# Mutating a minibinder against an NmrA-like protein

The target was an NmrA-like domain-containing protein from leotiomyceta.

Target sequence: MKAIAVAGGTGHVGRTIVEILAQSPAFKLIVLGRKESPSNPEEPVHVAVDYSNVEAVATALEQHNVHTVISAIQVANEEASAAEANLIKAAGQSSSVKRFIMSGWGSLPSEMSPTSVFQKSSLEALRKTDLEWTRFAVGYFLDCYNLTSLKTHLPPLSFAIDVANKKAAIPGTGNEPIAFTYTYDVGKFVAAFLEEPKWDELTFCYGEKTTWNEFVKVAEEVTGSSFDVTYDPLEKLQKGETTELPAQKAELALSPFPEALTRQLLALLGIWSVTGQFDIPHEGSLNAKYPEIKPVTIREALQDGWRR

Starting binder sequence: MSDFKTPEEVIDYFKDDLPDSSFDMGGGNLVAIGFQAKRLIKKFPEKKDEIKEYAQKYLKHLQ

Modelled complex:
């Protein structure tokens, strides 16, 4: 039985990973967070940690005989970046920890990412340790499209396809390859991957590789409705511009974030769709190695949330 | 839509869950944080200022 600590294990992706790993007798789960849980032998142990105290974190990892640390910290600000860097340092100082999975859980790495500076900080910290480490690239999360019976901890995100309003604002040509992935399938790939004897510095898994045009076609079939489709070519996206979807209009007007910044981030997400950041390779992927894992398809996800 | 039934659950989400959550889709996670904050402010307007404070921590490095 291998002890696995999950930082961010109560969050969106982290909770999903914990839930899947806890089903396996191969793993003992420790959730790192801000609160200790009451003792419950049927649930993962929750350990409260102060990431600013590297020695205390290292001691907690040792006390639980942690072999592998998985980070699902939302590394999108300076505080969270420092927390992951300190967790890495603590893991490297711990006598029991051998392996570390860096946070990210999304697109292929890009220097154009608004969080790339934080990813560089974590990589720098990892390279100073003797840990075997990796980071996952998984594509675009299908969970963002309003699942119902398929469980998800992810919030919805209105991008490219507004299924409720039967409209699409497709980045690029719509024929660029994109991997669409259900988060629980990422959890299944992680469970298999933890048993790998050797890790590469970048690990790939995905659900279904297809295109936005095919996504729209499936959405039309599932809903029995025609969609009004507009395309935002790469040149438009590079100017920070997108075609606004009805679902986005209401959210932009009321978001606590500056509207101009949110539009720039939506344009950047479109650039990712066009420039290959969601095109997860099959060769070298966990999909190629574990073909028995059958990911949820776009049709299954849309039928779950939209056929009614 | 999230299953938050009380304003305290929303604040706990932003304090304890959101900073420890990750899904990086080329900045899509930042958009999702903004949209989620708006949805929760609409549902629990008495917590508007607290929700804004926690959500805006993700903007600091972009400015």
């Amino acid at each position: 039985m291998k002890a696995i600590a999950v930082a961010g294990g109560t969050g969106h992706v982290g909770r999903t990973i914990v839930e899947i790993l806890a089903q396996s007798p191969a793993f003992k789960l420790i959730v790192l967070g801000r609160k200790e849980s009451p003792s419950n032998p049927e649930e993962p142990v929750h350990v409260a940690v102060d990431y600013s105290n590297v020695e205390a974190v290292a001691t907690a990892l040792e006390q639980h005989n942690v072999h592998t640390v998985i980070s699902a910290i939302q590394v999108a600000n300076e505080e969270a970046s420092a927390a992951e860097a300190n967790l890495i340092k603590a893991a490297g100082q711990s006598s029991s920890v051998k392996r570390f999975i860096m946070s990210g859980w999304g697109s292929l790495p890009s220097e154009m990412s608004p969080t790339s500076v934080f990813q560089k900080s974590s990589l720098e910290a990892l390279r100073k340790t003797d840990l075997e480490w990796t980071r996952f690239a998984v594509g675009y999360f299908l969970d963002c499209y309003n699942l119902t019976s398929l469980k998800t901890h992810l919030p919805p995100l209105s991008f490219a396809i507004d299924v409720a309003n039967k409209k699409a604002a497709i980045p690029g040509t719509g024929n660029e390859p994109i991997a669409f992935t259900y988060t629980y399938d990422v959890g299944k790939f992680v469970a298999a991957f933890l048993e790998e004897p050797k890790w590469d510095e970048l690990t790939f898994c995905y659900g279904e590789k297809t295109t936005w045009n095919e996504f729209v076609k499936v959405a039309e079939e599932v809903t029995g409705s025609s969609f009004d489709v507009t395309y935002d070519p790469l040149e438009k996206l590079q100017k920070g511009e997108t075609t606004e979807l009805p679902a986005q209009k209401a959210e932009l007007a009321l978001s606590p974030f500056p509207e101009a910044l949110t539009r720039q981030l939506l344009a950047l997400l479109g650039i990712w769709s066009v420039t290959g950041q969601f095109d997860i390779p099959h060769e070298g992927s966990l999909n190629a190695k574990y073909p028995e894992i059958k990911p949820v398809t776009i049709r299954e996800a849309l039928q779950d949330g939209w056929r009614r | 839509m999230s299953d938050f039934k009380t304003p305290e659950e929303v604040i706990d989400y932003f304090k304890d869950d959101l900073p420890d959550s990750s899904f990086d889709m080329g900045g899509g996670n930042l958009v999702a944080i903004g949209f989620q904050a708006k949805r929760l402010i609409k549902k629990f307007p008495e917590k508007k200022d607290e929700i804004k404070e926690y959500a805006q921590k993700y903007l600091k490095h972009l400015q």

Every structure and every verdict on binding here came from computation, not measurement.

## Round 1: S21K + G27L

S21K + G27L seemed to diminish predicted affinity sharply. Binder loop residue S21 had nestled against target G11 and H12 and hydrogen-bonded to H12 and Q74, while binder G27 had grazed target P114 and L265. The variant could not be placed reliably, perhaps because the loop lacked room for larger side chains. The starting design remained the running best.

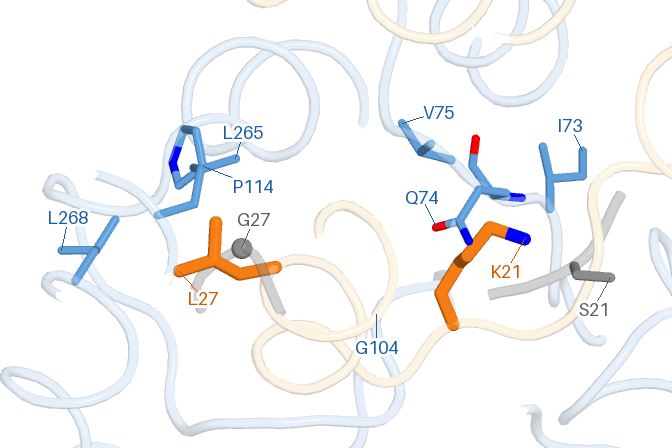
S21K + G27L is overlaid on the earlier pose near target Q74, P114 and L265, with old side chains gray, new ones orange and target residues blue. Here and below, any dashes link polar atoms that lie close in one sampled model; a bond that most other predictions lack is treated as absent in the text.

## Round 2: V31E + F35V

As far as predicted binding went, V31E + F35V was highly detrimental. In the binder's second helix, V31 had rested against target L157, L265 and L266, and F35 against target L157, E251 and T262. No trustworthy pose emerged, and the pair was dropped. Burying a charge among leucines, losing the aromatic ring, or both could have been responsible.

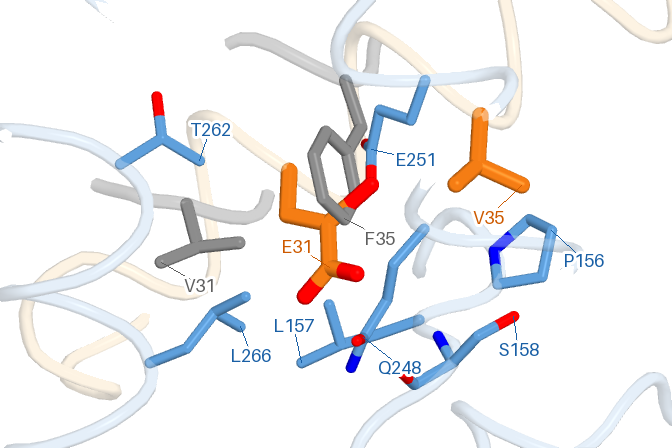
V31E + F35V is shown with target L157, E251, T262 and L266.

## Round 3: K52W + H61M

For this binder, K52W + H61M was predicted to be roughly binding-neutral. In the third helix, tryptophan leaned on target P256 as lysine had. Binder H61 had hydrogen-bonded to the backbone of target A76 and P114 and touched F118, whereas methionine only skimmed A76 and N77. The contacts did not explain why those losses cost so little. Neither mutation was kept.

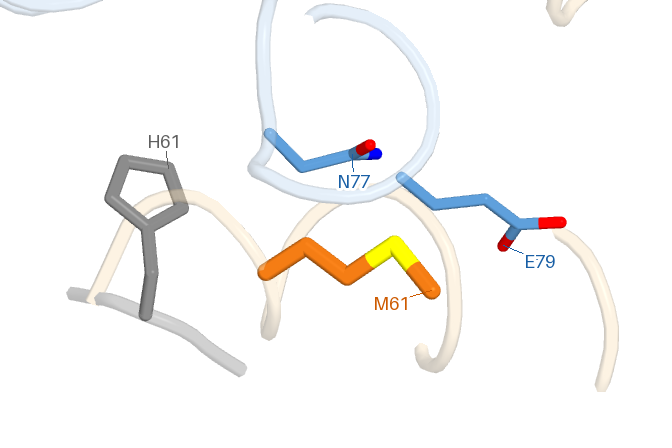
H61M appears near target N77 and E79, with the old binder overlaid on the new pose.

## Round 4: D24S + L30A

D24S + L30A appeared to lower modelled affinity. Binder D24 had tied the loop to target G104 and S107 through backbone hydrogen bonds and had also bonded to Q119. Binder L30 had covered target P114 and L265. Shorter side chains may have fallen short of these partners, but the variant's pose was too uncertain to tell, and it was set aside.

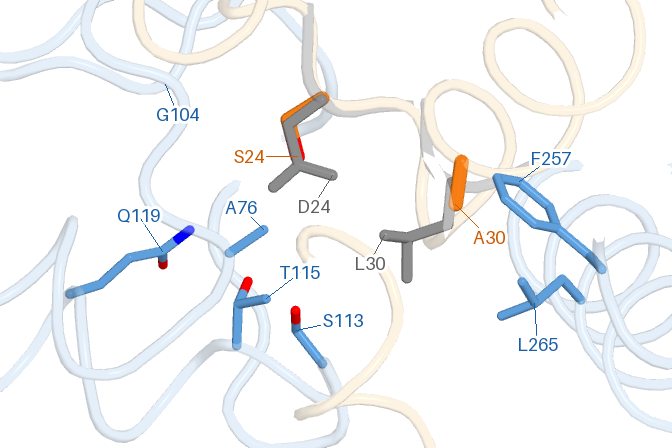
D24S + L30A is shown with target G104, T115, Q119 and L265.

## Round 5: G26L + Y58L

In terms of computed binding, G26L + Y58L was detrimental. Binder G26 had sat close to target S107, P114, L268, L269 and W272, while Y58, in the binder's third helix, had lain across target Q74, A76 and N77. Without a dependable pose, loop crowding and loss of the ring were both plausible causes. The running best stood.

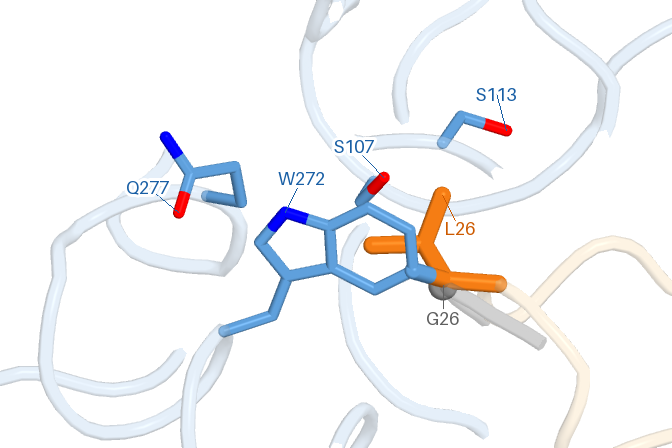
G26L is shown with target S107, S113, W272 and Q277.

## Round 6: D17L + G26K

For this binder, D17L + G26K was predicted to hinder binding severely. D17, in the first helix, had hydrogen-bonded to target T10, which a leucine side chain cannot do. Lysine brought bulk and charge to the loop. This second replacement of binder G26 also left the pose unresolved, hinting at limited space, though neither round isolated that position. The pair was discarded.

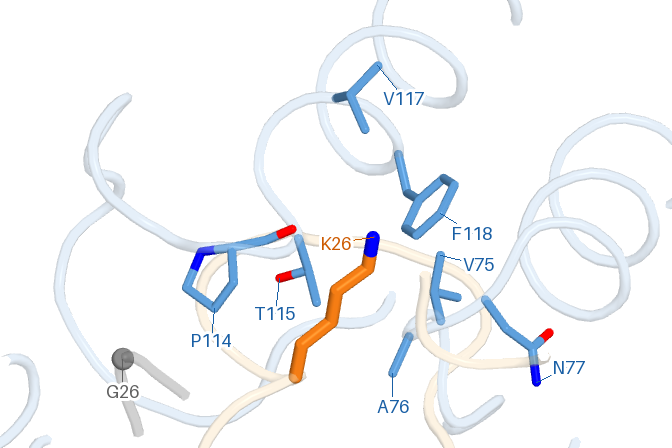
G26K is overlaid on the earlier pose near target A76, P114, T115 and F118.

## Round 7: N29T + Q56L

N29T + Q56L seemed to enhance predicted affinity. Binder position 56, in the third helix, traded a hydrogen bond to the backbone of target P256 for nonpolar contact with F257. Binder position 29, in the second helix, lost its hydrogen bond to target Q74. Leucine against an aromatic ring was the likelier source of the gain, although it was not tested alone. Both mutations entered the running best.

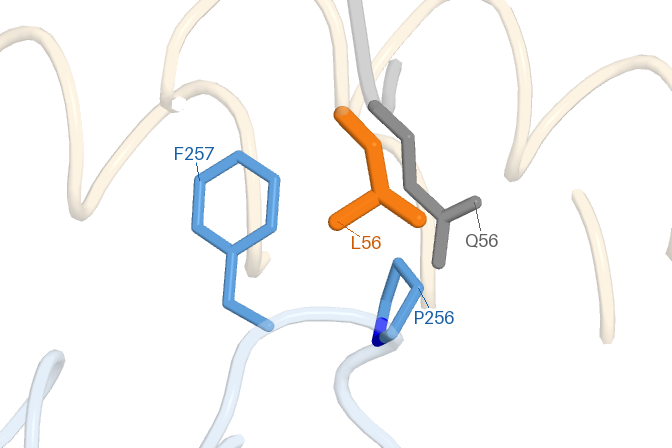
Q56L is shown with target P256 and F257.

## Round 8: V31L + R39E

As far as modelled binding went, V31L + R39E was detrimental. Binder L31 still reached target L157, L265 and L266, but no longer T262. Further along the second helix, R39 had formed a salt bridge with target E251 and a hydrogen bond to the backbone of P156. Glutamate lost both and put a like charge beside E251, suggesting repulsion. Neither mutation was retained.

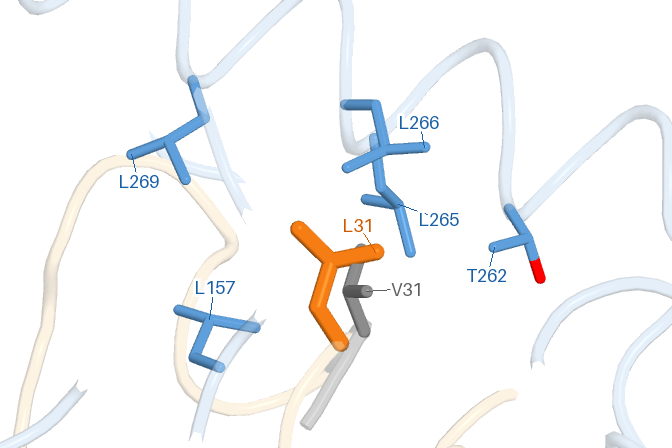
V31L is shown among target L157, T262, L265, L266 and L269.

## Round 9: A32L + L62Q

For this binder, A32L + L62Q was about binding-neutral in the predictions. In the second helix, A32 had only brushed target L157, whereas leucine settled against P155. Near the binder's C-terminus, glutamine preserved the contact with target L261, so leucine did not appear essential there. The running best was unchanged.

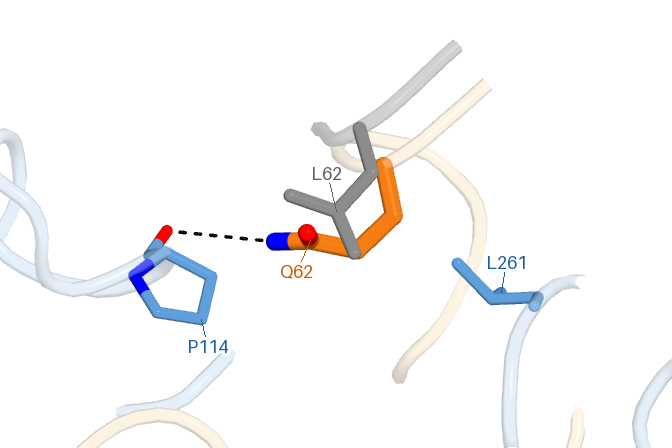
L62Q is shown with target P114 and L261.

## Round 10: S22G + L59I

S22G + L59I appeared to raise computed affinity. Binder S22 had hydrogen-bonded to target S103 and the backbone of I73. Glycine instead used its own backbone to bond with target A72, Q74 and W105, and neighboring binder S21 gained backbone bonds to target V13 and A72. Removing the side chain may have let the loop fit more closely. Binder I59 met target F257 and L261, as leucine had. Both mutations were carried forward.

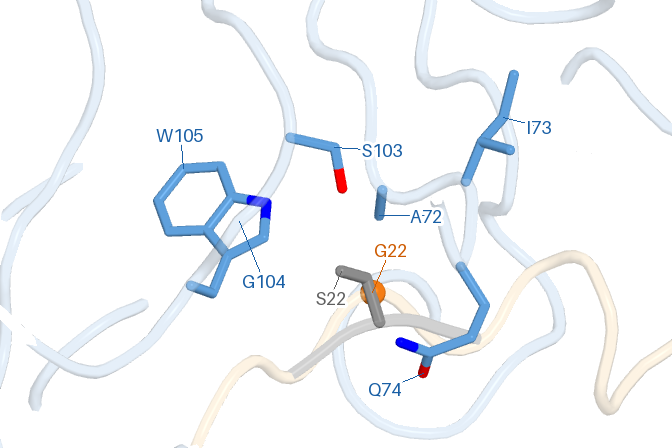
S22G is shown with target A72, I73, Q74, S103 and W105.

## Round 11: D17L + G22N + F23L

For predicted binding to the target, D17L + G22N + F23L was strongly detrimental. Binder positions 17 and 22 lost their hydrogen bonds and made no lasting contact. Binder F23 had fitted against target H12, F141 and P155, but leucine merely grazed Q74. Binder D20 also lost its salt bridge to target R34, suggesting that the wider loop had been dislodged. All three mutations were dropped.

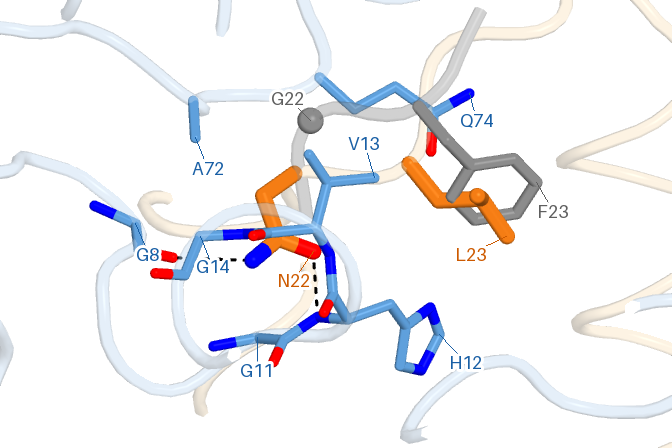
G22N + F23L is shown with target G11, H12, A72 and Q74.

## Round 12: R39L + Y58S

For this binder, R39L + Y58S greatly hindered modelled binding. Leucine gave up the salt bridge to target E251 and the hydrogen bond to P156. Serine only skimmed target A76 and F257, where tyrosine had rested on A76 and N77. Each binder position had now been changed in two unfavorable pairs, consistent with a need for the positive charge, the ring, or both. The running best stood.

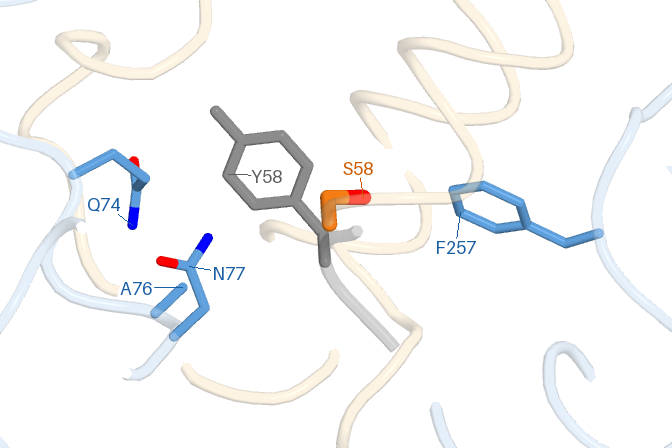
Y58S is shown with target Q74, A76, N77 and F257.

## Round 13: Q36I + K38V

Q36I + K38V seemed to leave predicted affinity largely intact. In the second helix, isoleucine made fuller contact with target P155 than glutamine had, and valine kept lysine's partners, target E251, L254 and S255. This suggested that binder position 38 contributed through packing more than charge. The pair was not adopted.

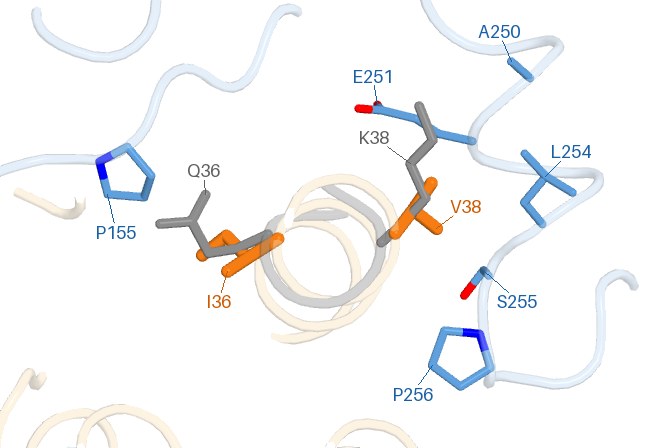
Q36I + K38V is shown with target P155, E251, L254 and S255.

## Round 14: T29N + K38Y

As far as computed binding went, T29N + K38Y was beneficial. Returning binder position 29 to asparagine restored its hydrogen bond to target Q74. Tyrosine lay along the target helix at A250, E251 and L254, gaining A250 and giving up S255. The recovered amide, the broad ring, or both may have helped, and both joined the running best.

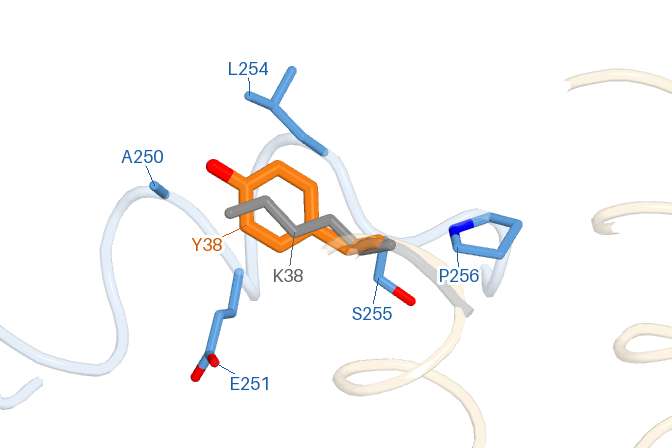
K38Y is shown with target A250, E251, L254 and S255.

## Round 15: S2K + A32V + Q36E

For this binder, S2K + A32V + Q36E was predicted to help binding. Valine spanned target P155 and L157, where alanine had reached only L157, plausibly filling that nonpolar patch better. Binder position 2 still had no stable target contact, and position 36 still just brushed target P155. Elsewhere, binder D24 gained a hydrogen bond to target T115, and the backbone of binder G26 bonded to target S107 and W272. No single mutation could be credited, and all three were kept.

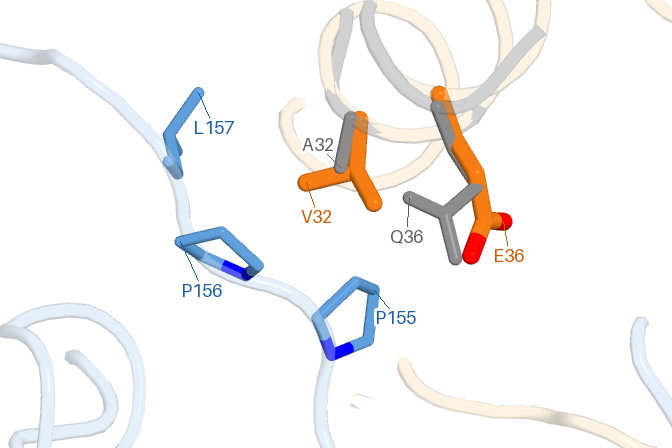
A32V + Q36E is shown with target P155, P156 and L157.

## Round 16: G26A + I33V

G26A + I33V seemed to diminish modelled affinity. Alanine preserved the loop's backbone bonds to target S107 and W272 and added packing against W272. In the second helix, valine kept isoleucine's contact with target F257 but lost Q74. That loss may have mattered, or even a methyl group may have strained the loop, in line with the other replacements of binder G26. Neither mutation was kept.

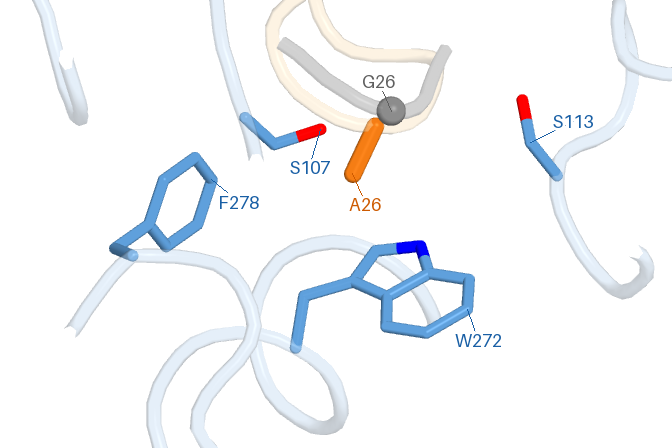
G26A is shown with target S107, S113, W272 and F278.

## The resulting design

The overall best was the design from round 15, carrying S2K + S22G + A32V + Q36E + K38Y + Q56L + L59I, with position 29 back at its original asparagine. It was predicted to bind far better than the start, and its interface was modelled with confidence.

Final binder sequence: MKDFKTPEEVIDYFKDDLPDSGFDMGGGNLVVIGFEAYRLIKKFPEKKDEIKEYALKYIKHLQ

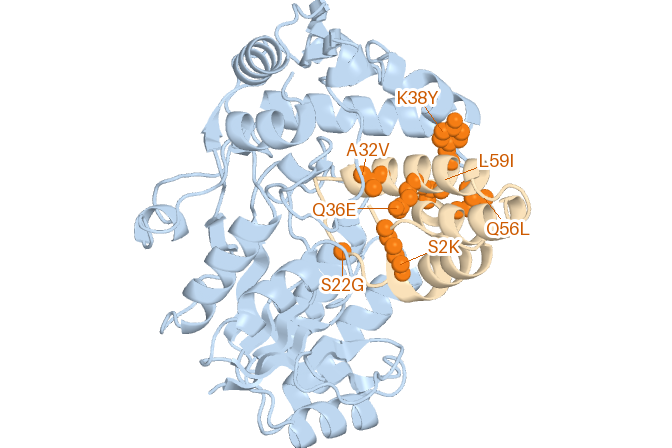
The whole final complex is shown with the target pale blue, the binder pale orange and the side chains that differ from the start as orange spheres.

## What this target wants from a binder

Because mutations always came in groups, preferences at single positions remained inferences. The predictions favored a compact binder loop rich in backbone hydrogen bonds: small S21 beside target G11 and H12, glycine at 22 and 26, and D24 bonding to target T115 and Q119 as well as to the nearby backbone. Between these, the binder's aromatic F23 met target H12 and F141, and its nonpolar M25, never varied, met target Y140, F141 and F278.

On the binder's helices, they favored nonpolar side chains at 30, 31, 32 and 35 against target P114, P155, L157, L265 and L266, and leucine or isoleucine at 33, 56 and 59 around target F257. They also favored tyrosines at binder 38 and 58, an asparagine at 29 for target Q74, and a positive charge at 39 opposite target E251. Binder positions 36, 52, 61 and 62 appeared more tolerant.

The changes to avoid, by these predictions, were added bulk at the binder's small loop positions 21, 22, 26 and 27, negative charge at 31 or 39, and smaller replacements for the rings at 23, 35 and 58. Trimming binder D24, L30 or I33 also accompanied weaker predicted binding.